The patch of mouse Contactin-5 that this antibody Fv covers lies on a fibronectin type-III domain. It is mostly beta strand, edged by loops, with polar and charged side chains set among hydrophobic ones. All structures and binding effects here are computed, and it would take experiments to confirm them.

The target sequence: PPGNLRWEQQGSQVSLGWEPVRPLANESEVMGYKVFYRQEGHSEGQVIETQKPQAVVPLPEAGVYIIEVRAYSEGGDGTASSQIRVPSYSG

The starting design: VH: QVQLQQPGAELVKPGASVKMSCKASGYTFTLDDITWVKQRPGQGLEWIGDIFPAFSITNYNEKFKSKATLTVDTSSSTAYMQLRSLTSEDSAVYYCARTNVPRGPNEPPEVYWGQGTSVTVSS VL: DIVLTQSPVSLAVSLGQRATISCRASESVIRLGRDQLYWYQQKPGQAPKLLIYRASNLASGIPARFSGSGSRTDFTLTIHPVEADDVATYYCQQDVKYTETFGGGTKLEIK

A model of the two together, with the target as the first chain:
């Protein structure tokens, strides 16, 4: 899984950074990452796709957002990072 | 209006170092990458590396890892590239560019370039 | 690193005609279902300008006479009709695997 998920809030957006996933010798090449985010209490969320260990997540509504990251390869999505909880004060 | 301001020229001696700036305005500096590109006179474009200012996450072209160091000062919205042990092969125009960090599905890229810094290494 | 090979190295085209520039990648540039292949225009003394992103999408403010096609490893930039303002060098560029590379460039001149 992606490690050391870091975040820094910039108004109604948050910058994310993490440690890249390095596959073992016989594992599929990492093709990119998927960032999943949703408001707490909602079952539906959004996905941002990125090739680098970084992304910017929009948090347009006030409340708490739950964010996690998974690596992606030809074998499918990998194990999720630890979830982070990010408050948004914009509304 | 996104703008990236670079000094126009630097004249330096062989063996010295130079640190050039790329001052960003018109957007939130920590939300997108700064990419650096080299172009020798009459030659093509060569990617040096990039930096994500929020966390100083860098990626380097292996060819430039021992030559270049990318840093940022987020309080002044300025990116820097230091080139060390200069030789005549380092005489070139160096561009910085603001390049997208993904923030939504299928987001179109917006790329904004500085006008370049011309580095001349002369004895 | 992924090597991008452009052809031709230079070409001369009459005003109003079609220019076709090829870019071949040493391996697939598809990531997350998209071709990570870009086309830039550069005039002497100026910074590069993005023309086409993700193989076939026209960048903001770029005239419709520019178009991109291709997928995976074989890509084409087409300019039709060619105008005098199109005299420039054109580069393809990819950004997979945390690294970027550019093609060697193709110089377009008016015949």
């Amino acid at each position: 899984p992606p490690g050391n998920l870091r975040w820094e809030q910039q108004g109604s957006q948050v910058s994310l950074g993490w440690e890249p996933v390095r596959p073992l010798a016989n594992e599929s090449e990492v093709m990119g990452y998927k960032v999943f985010y949703r408001q707490e209490g909602h079952s539906e969320g959004q996905v941002i796709e990125t090739q680098k260990p970084q992304a910017v997540v929009p948090l347009p509504e006030a409340g708490v957002y739950i964010i996690e990251v998974r690596a992606y390869s030809e074998g499918g999505d990998g194990t999720a990072s630890s979830q982070i909880r990010v408050p948004s004060y914009s509304g | 209006q996104v703008q990236l301001q670079q000094p126009g020229a630097e004249l330096v001696k062989p063996g010295a170092s130079v640190k050039m700036s790329c001052k960003a305005s018109g957007y939130t500096f920590t939300l997108d990458d700064i990419t650096w590109v080299k172009q020798r006179p009459g030659q093509g474009l060569e990617w040096i590396g990039d930096i994500f200012p929020a966390f100083s996450i860098t990626n380097y072209n292996e060819k430039f890892k021992s030559k270049a160091t990318l840093t940022v000062d987020t309080s002044s919205s300025t990116a820097y590239m230091q080139l060390r042990s200069l030789t005549s092969e380092d005489s070139a125009v160096y561009y910085c560019a603001r390049t997208n960090v993904p923030r939504g599905p299928n987001e179109p890229p917006e790329v904004y370039w500085g006008q370049g810094t011309s580095v001349t290494v002369s004895s | 690193d992924i090597v991008l090979t452009q052809s031709p190295v230079s070409l001369a085209v009459s005003l109003g005609q079609r220019a076709t520039i090829s870019c071949r990648a040493s391996e697939s540039v598809i990531r997350l279902g998209r071709d990570q292949l870009y086309w830039y225009q550069q005039k002497p003394g100026q910074a590069p300008k993005l023309l086409i992103y993700r193989a076939s999408n026209l960048a903001s403010g770029i005239p419709a006479r520019f178009s991109g096609s291709g997928s995976r490893t074989d890509f084409t930039l087409t300019i039709h009709p060619v105008e005098a303002d199109d005299v420039a060098t054109y580069y393809c560029q990819q950004d997979v695997k945390y690294t970027e590379t550019f093609g060697g460039g193709t110089k377009l001149e008016i015949k």

Binder residues carry HC for heavy chain or LC for light chain, and residues with neither belong to the target. Numbering runs sequentially along each chain rather than following an antibody scheme.

At the start, the HC lies across the strands carrying Ser15 and Val56, while the LC gathers around Gln51 and its neighbors. Between them, Lys52 forms salt bridges with HC Asp33 and HC Asp50. Each variant is compared with the baseline, the best design so far, beginning with this one.

Does LC Val96 to Ser make a worse binder than the baseline? No, predicted binding is about the same. This CDR-L3 position only grazes Gln51, whether its side chain is hydrophobic or polar. Nearby, LC Tyr98 loses its hydrogen bond and packing with Tyr33, apparently at little cost. The baseline stays.

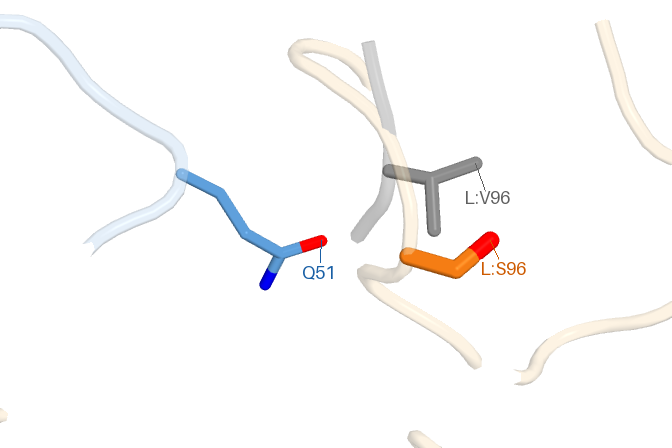
LC Val96 to Ser beside Gln51, with the old side chain in gray, the new one in orange and target residues in blue. Each close-up shows one of several predicted models, with close polar atoms joined by dashes; a bond that most other predictions lack is treated as absent in the text.

True or false: HC Leu31 to Phe changes binding very little? True, according to the prediction. The CDR-H1 leucine rests against Gln10, Gln13 and Val56. The larger ring keeps those contacts and reaches Ser15, while LC Tyr98 stops packing against Tyr33. There seems to be room for extra bulk here but no net reward, so leucine remains.

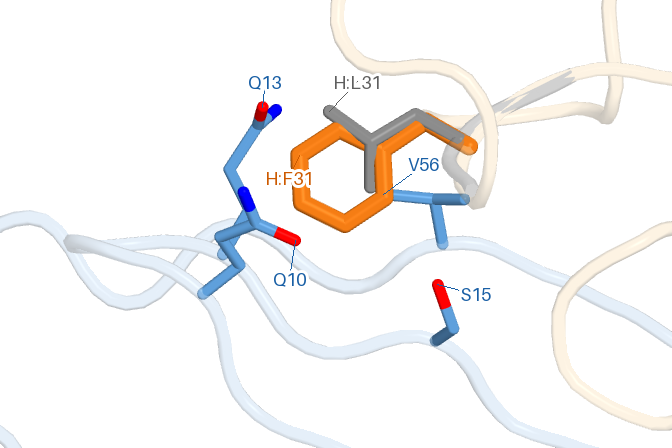
HC Leu31 to Phe, with Gln10, Gln13, Ser15 and Val56.

How does HC Gly104 to Ser change affinity? It probably leaves it unchanged. The glycine, in CDR-H3, just brushes Ile48, and serine makes no lasting contact with the target. The loop appears to accept a small side chain without putting it to use, and the mutation is set aside.

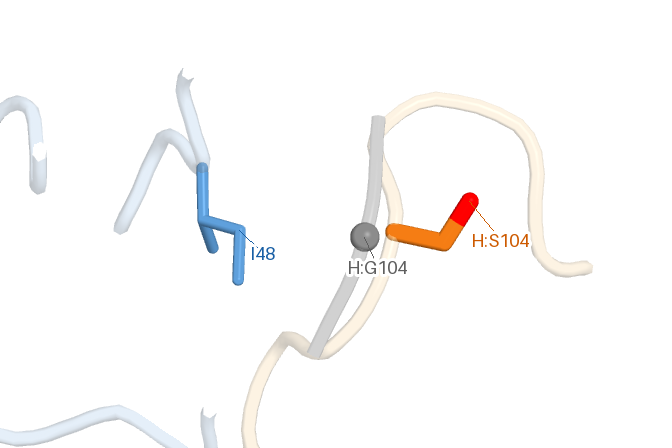
HC Gly104 to Ser, near Ile48.

Is the design a weaker binder after LC Gln36 to Ser? No, it is expected to bind about as well. The CDR-L1 glutamine packs against Gln51 and hydrogen bonds to it. The shorter serine does neither, and LC Tyr98 also lets go of Tyr33. These contacts may be worth little, since polar groups can bond to water instead. The baseline keeps its glutamine.

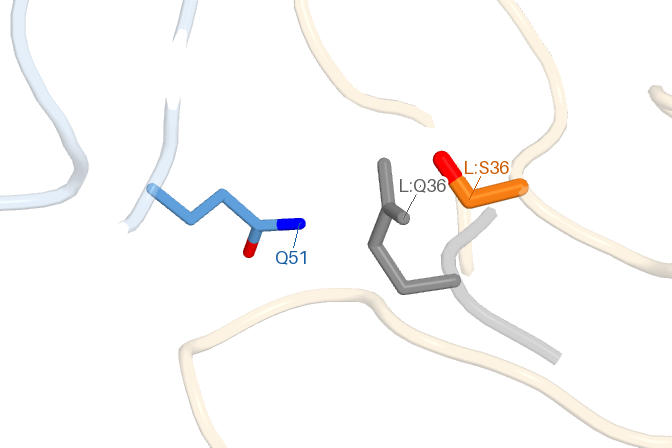
LC Gln36 to Ser, next to Gln51.

True or false: HC Glu107 to Ser makes little difference to binding? True, in the model. Neither side chain at this CDR-H3 position stays in touch with the target, so the negative charge presumably has little to act on. The mutation is not kept.

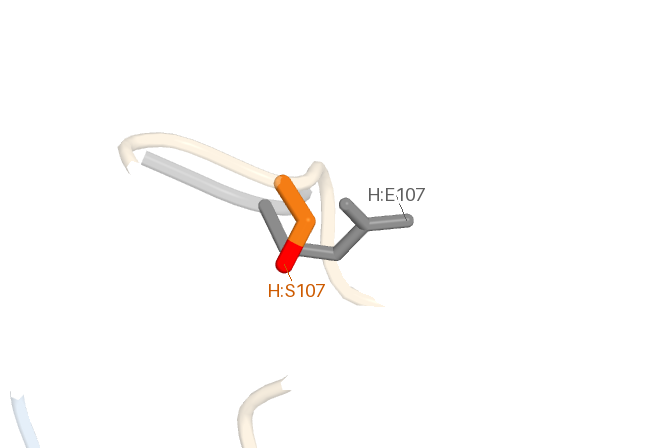
HC Glu107 to Ser, with no target residue close enough to draw.

What does LC Glu100 to Tyr do to affinity? Predicted affinity hardly moves. The CDR-L3 glutamate makes only glancing contact with Lys52, whereas tyrosine packs against it and adds a hydrogen bond. That gain may be offset by removing a negative charge near the lysine. Glutamate stays.

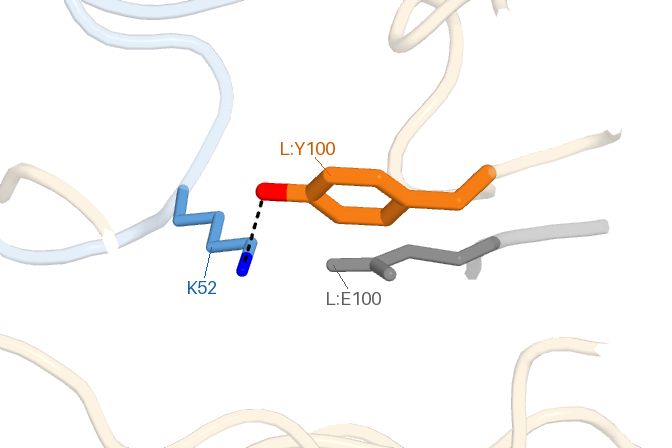
LC Glu100 to Tyr, beside Lys52.

Does LC Asp95 to Tyr weaken binding? No, computed binding is much the same. Also in CDR-L3, the aspartate scarcely reaches Gln51. Tyrosine packs against Gln51 and Lys52, and a backbone hydrogen bond to Gln51 appears. The contacts do not explain why this brings no benefit, and the baseline is unchanged.

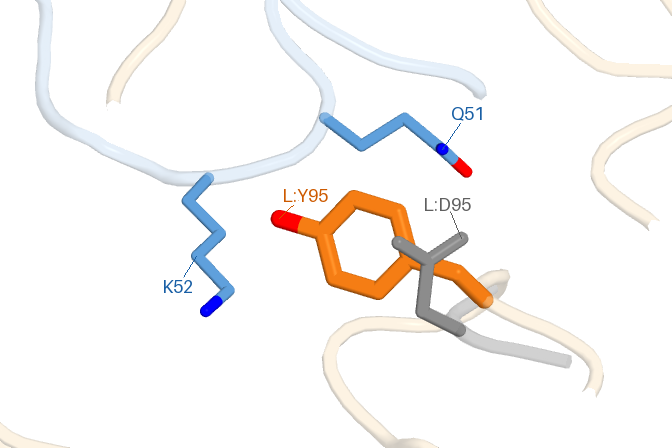
LC Asp95 to Tyr, with Gln51 and Lys52.

True or false: HC Asp33 to Glu leaves binding nearly as it was? False; predicted binding improves. The CDR-H1 aspartate forms a salt bridge with Lys52 and a hydrogen bond with Gln54. Glutamate preserves both and also packs against Gln54. Its extra methylene group plausibly lets the same charge reach its partners more comfortably while filling a little space. This variant becomes the baseline.

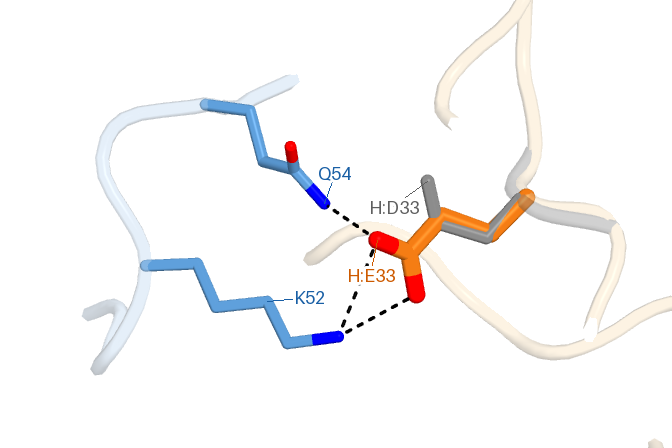
HC Asp33 to Glu, with Lys52 and Gln54.

How does LC Lys97 to Gly affect affinity? It probably raises it. This CDR-L3 lysine forms a salt bridge with Glu29 in the starting design, but in the current baseline it only skims Glu29 and Gln51. With glycine comes a backbone hydrogen bond to Gln51. In CDR-L1, LC Leu32 gains packing against Gln51, while LC Arg31 loses its contact with Met31.

A likely reading is that dropping a long, underused side chain and freeing the backbone lets the LC settle around Gln51. The mutation joins HC Glu33 in the new baseline.

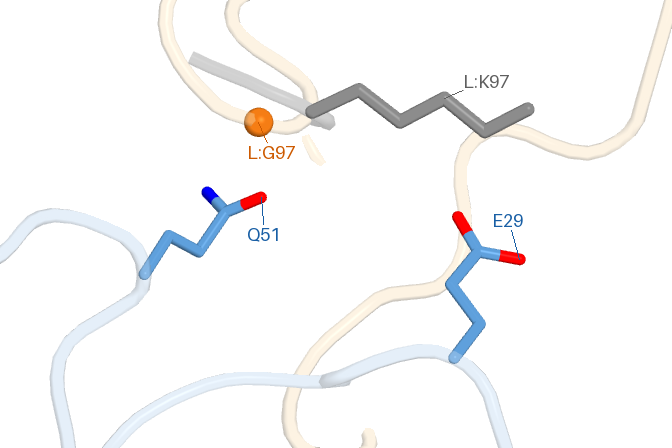
LC Lys97 to Gly, with Glu29 and Gln51.

Is the Fv a worse binder with HC Pro102 to Ile? Yes, it is predicted to bind worse. The CDR-H3 proline rests on Thr50, and its backbone hydrogen bonds to the backbone of Val56. Isoleucine keeps both interactions and adds packing against Ile48, so the contacts alone do not account for the decline. Proline's ring restricts the backbone and may hold the loop in a shape that fits the strand. Proline stays.

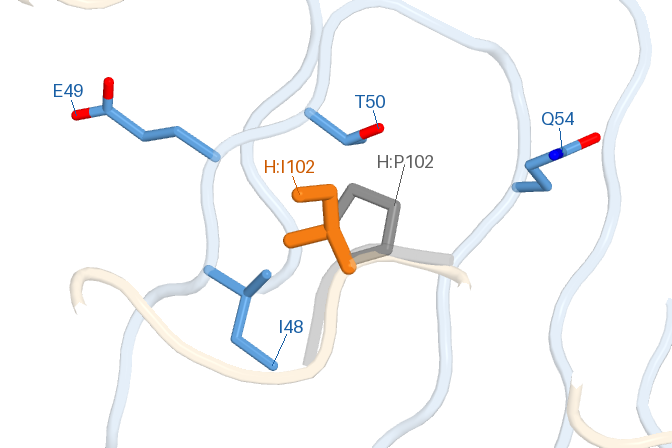
HC Pro102 to Ile, with Ile48, Glu49, Thr50 and Gln54.

True or false: HC Val101 to Gln has little effect on binding? False; modelled binding deteriorates. Valine sits against Gln54, Ala55 and Val56, while glutamine loses Ala55. Next door, HC Pro102 loses both its Thr50 contact and its backbone hydrogen bond to Val56. In CDR-H2, HC Phe52 picks up Val56 but HC Phe55 parts from Glu8.

The longer, polar side chain seems to unseat CDR-H3 where a compact hydrophobic one lets it lie close to the strand. The baseline keeps valine.

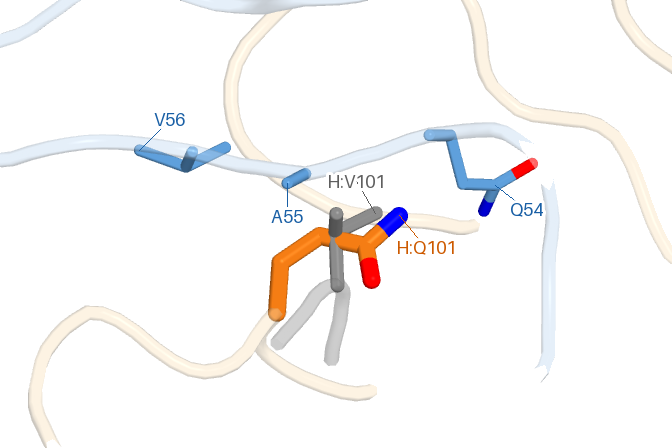
HC Val101 to Gln, against Gln54, Ala55 and Val56.

What happens to affinity with HC Asp50 to Ala? It probably falls. The CDR-H2 aspartate forms a salt bridge with Lys52, which the small, uncharged alanine can hardly reach. This suggests that HC Glu33 alone is not enough to satisfy the lysine, so the aspartate is retained.

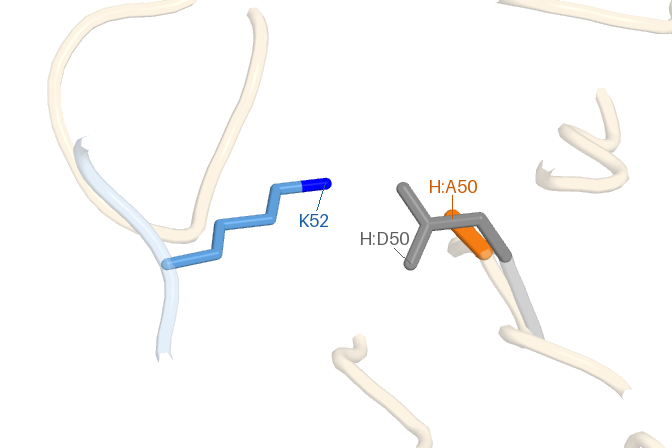
HC Asp50 to Ala, beside Lys52.

Does LC Asp95 to Ser leave the design binding worse? No, the prediction is about level. In the current baseline, this aspartate has a backbone hydrogen bond to Gln51, and serine keeps it. Since tyrosine was also neutral earlier, side-chain identity seems to matter little here. Aspartate remains.

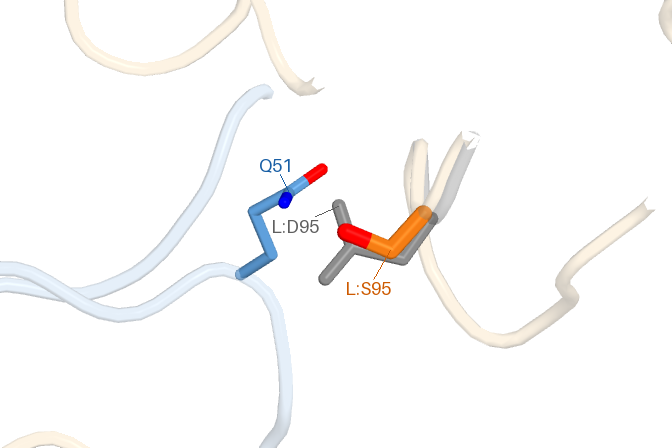
LC Asp95 to Ser, next to Gln51.

True or false: binding barely changes with HC Pro109 to Tyr? True, as computed. Neither residue at this CDR-H3 position holds a contact with the target, though LC Gln36 gains packing against Gln51. Unlike HC Pro102, this proline appears replaceable, perhaps because it lies off the binding surface. The baseline carries on without the mutation.

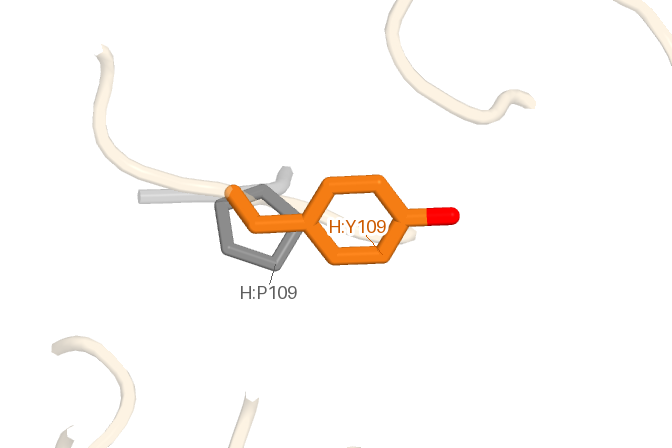
HC Pro109 to Tyr, with no target residue near enough to show.

How does HC Ala54 to Glu alter affinity? Predicted affinity drops sharply. The CDR-H2 alanine lightly touches Glu8 and Ser15. Glutamate presses against both, bringing its negative charge close to that of Glu8. CDR-H1 suffers too: HC Thr28 loses Gln10, HC Leu31 loses Gln13, and the backbone hydrogen bond between HC Thr30 and Ser15 disappears.

Repulsion and added bulk probably combine to push this side of the HC out of place, although one variant cannot separate the two. Alanine stays.

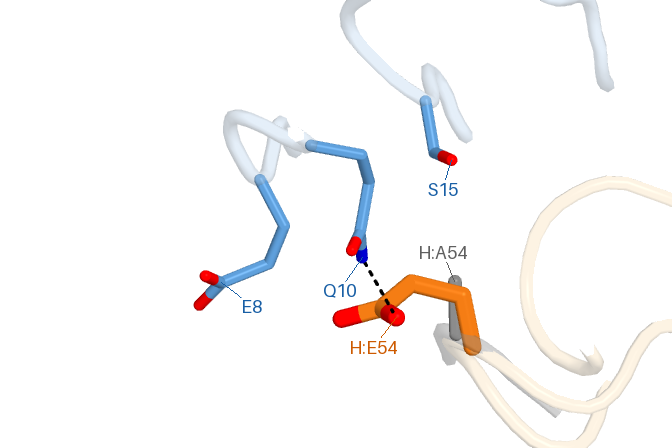
HC Ala54 to Glu, with Glu8, Gln10 and Ser15.

Does LC Leu32 to Lys give a poorer binder? Yes, binding is expected to weaken. The CDR-L1 leucine nestles against Glu49, Thr50, Gln51 and Tyr72. Lysine keeps Glu49 and Tyr72, loses the other two, and puts its positive charge near Lys34. Although Glu49 might look like an inviting partner, no salt bridge appears, and poorer packing plus repulsion likely explain the decline. Leucine is kept.

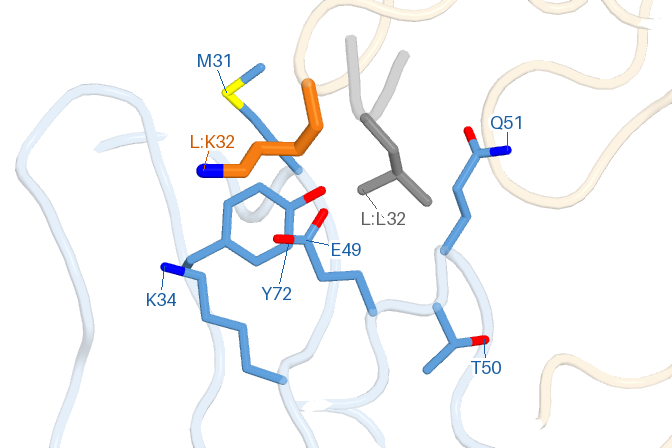
LC Leu32 to Lys, with Lys34, Glu49, Thr50, Gln51 and Tyr72.

The best design overall carries HC Asp33 to Glu and LC Lys97 to Gly. It is predicted to bind far better than the starting design, with moderate confidence in the modelled interface.

Its sequence: VH: QVQLQQPGAELVKPGASVKMSCKASGYTFTLDEITWVKQRPGQGLEWIGDIFPAFSITNYNEKFKSKATLTVDTSSSTAYMQLRSLTSEDSAVYYCARTNVPRGPNEPPEVYWGQGTSVTVSS VL: DIVLTQSPVSLAVSLGQRATISCRASESVIRLGRDQLYWYQQKPGQAPKLLIYRASNLASGIPARFSGSGSRTDFTLTIHPVEADDVATYYCQQDVGYTETFGGGTKLEIK

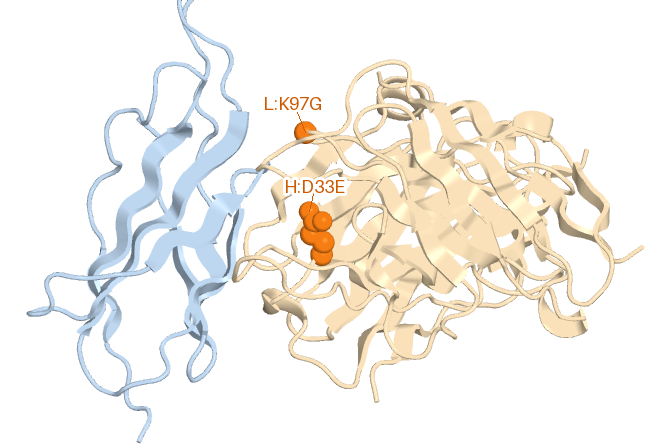
The whole final complex, with the target in pale blue, the binder in pale orange and side chains that differ from the start as orange spheres.

So what does this surface want from a binder? The predictions favor two acidic side chains around Lys52: glutamate at HC position 33, which also hydrogen bonds to Gln54, and aspartate at HC position 50. Along the strand from Gln54 to Val56, they favor compact, hydrophobic HC Val101 followed by HC Pro102, which pairs with the target's backbone. Around Gln51, they favor leucine at LC position 32 and glycine at LC position 97, whose backbone supplies a hydrogen bond.

Aromatic rings cover much of the rest. HC Phe55 spans Arg6 to Glu8 and Ser15 to Gly17, HC Phe52 lies on Ser15 and Gln54, and LC Tyr98 rests on Lys52 and Pro53. None of these is mutated here, so their value is inferred from contacts alone.

The predictions argue against placing like charges beside Glu8 or Lys34, removing the acid at HC position 50, or disturbing the valine and proline that seat CDR-H3. HC position 54 looks best kept small and uncharged. Larger side chains that simply add contacts bring no predicted gain here, and the models favor matched charges and a closely fitting backbone instead.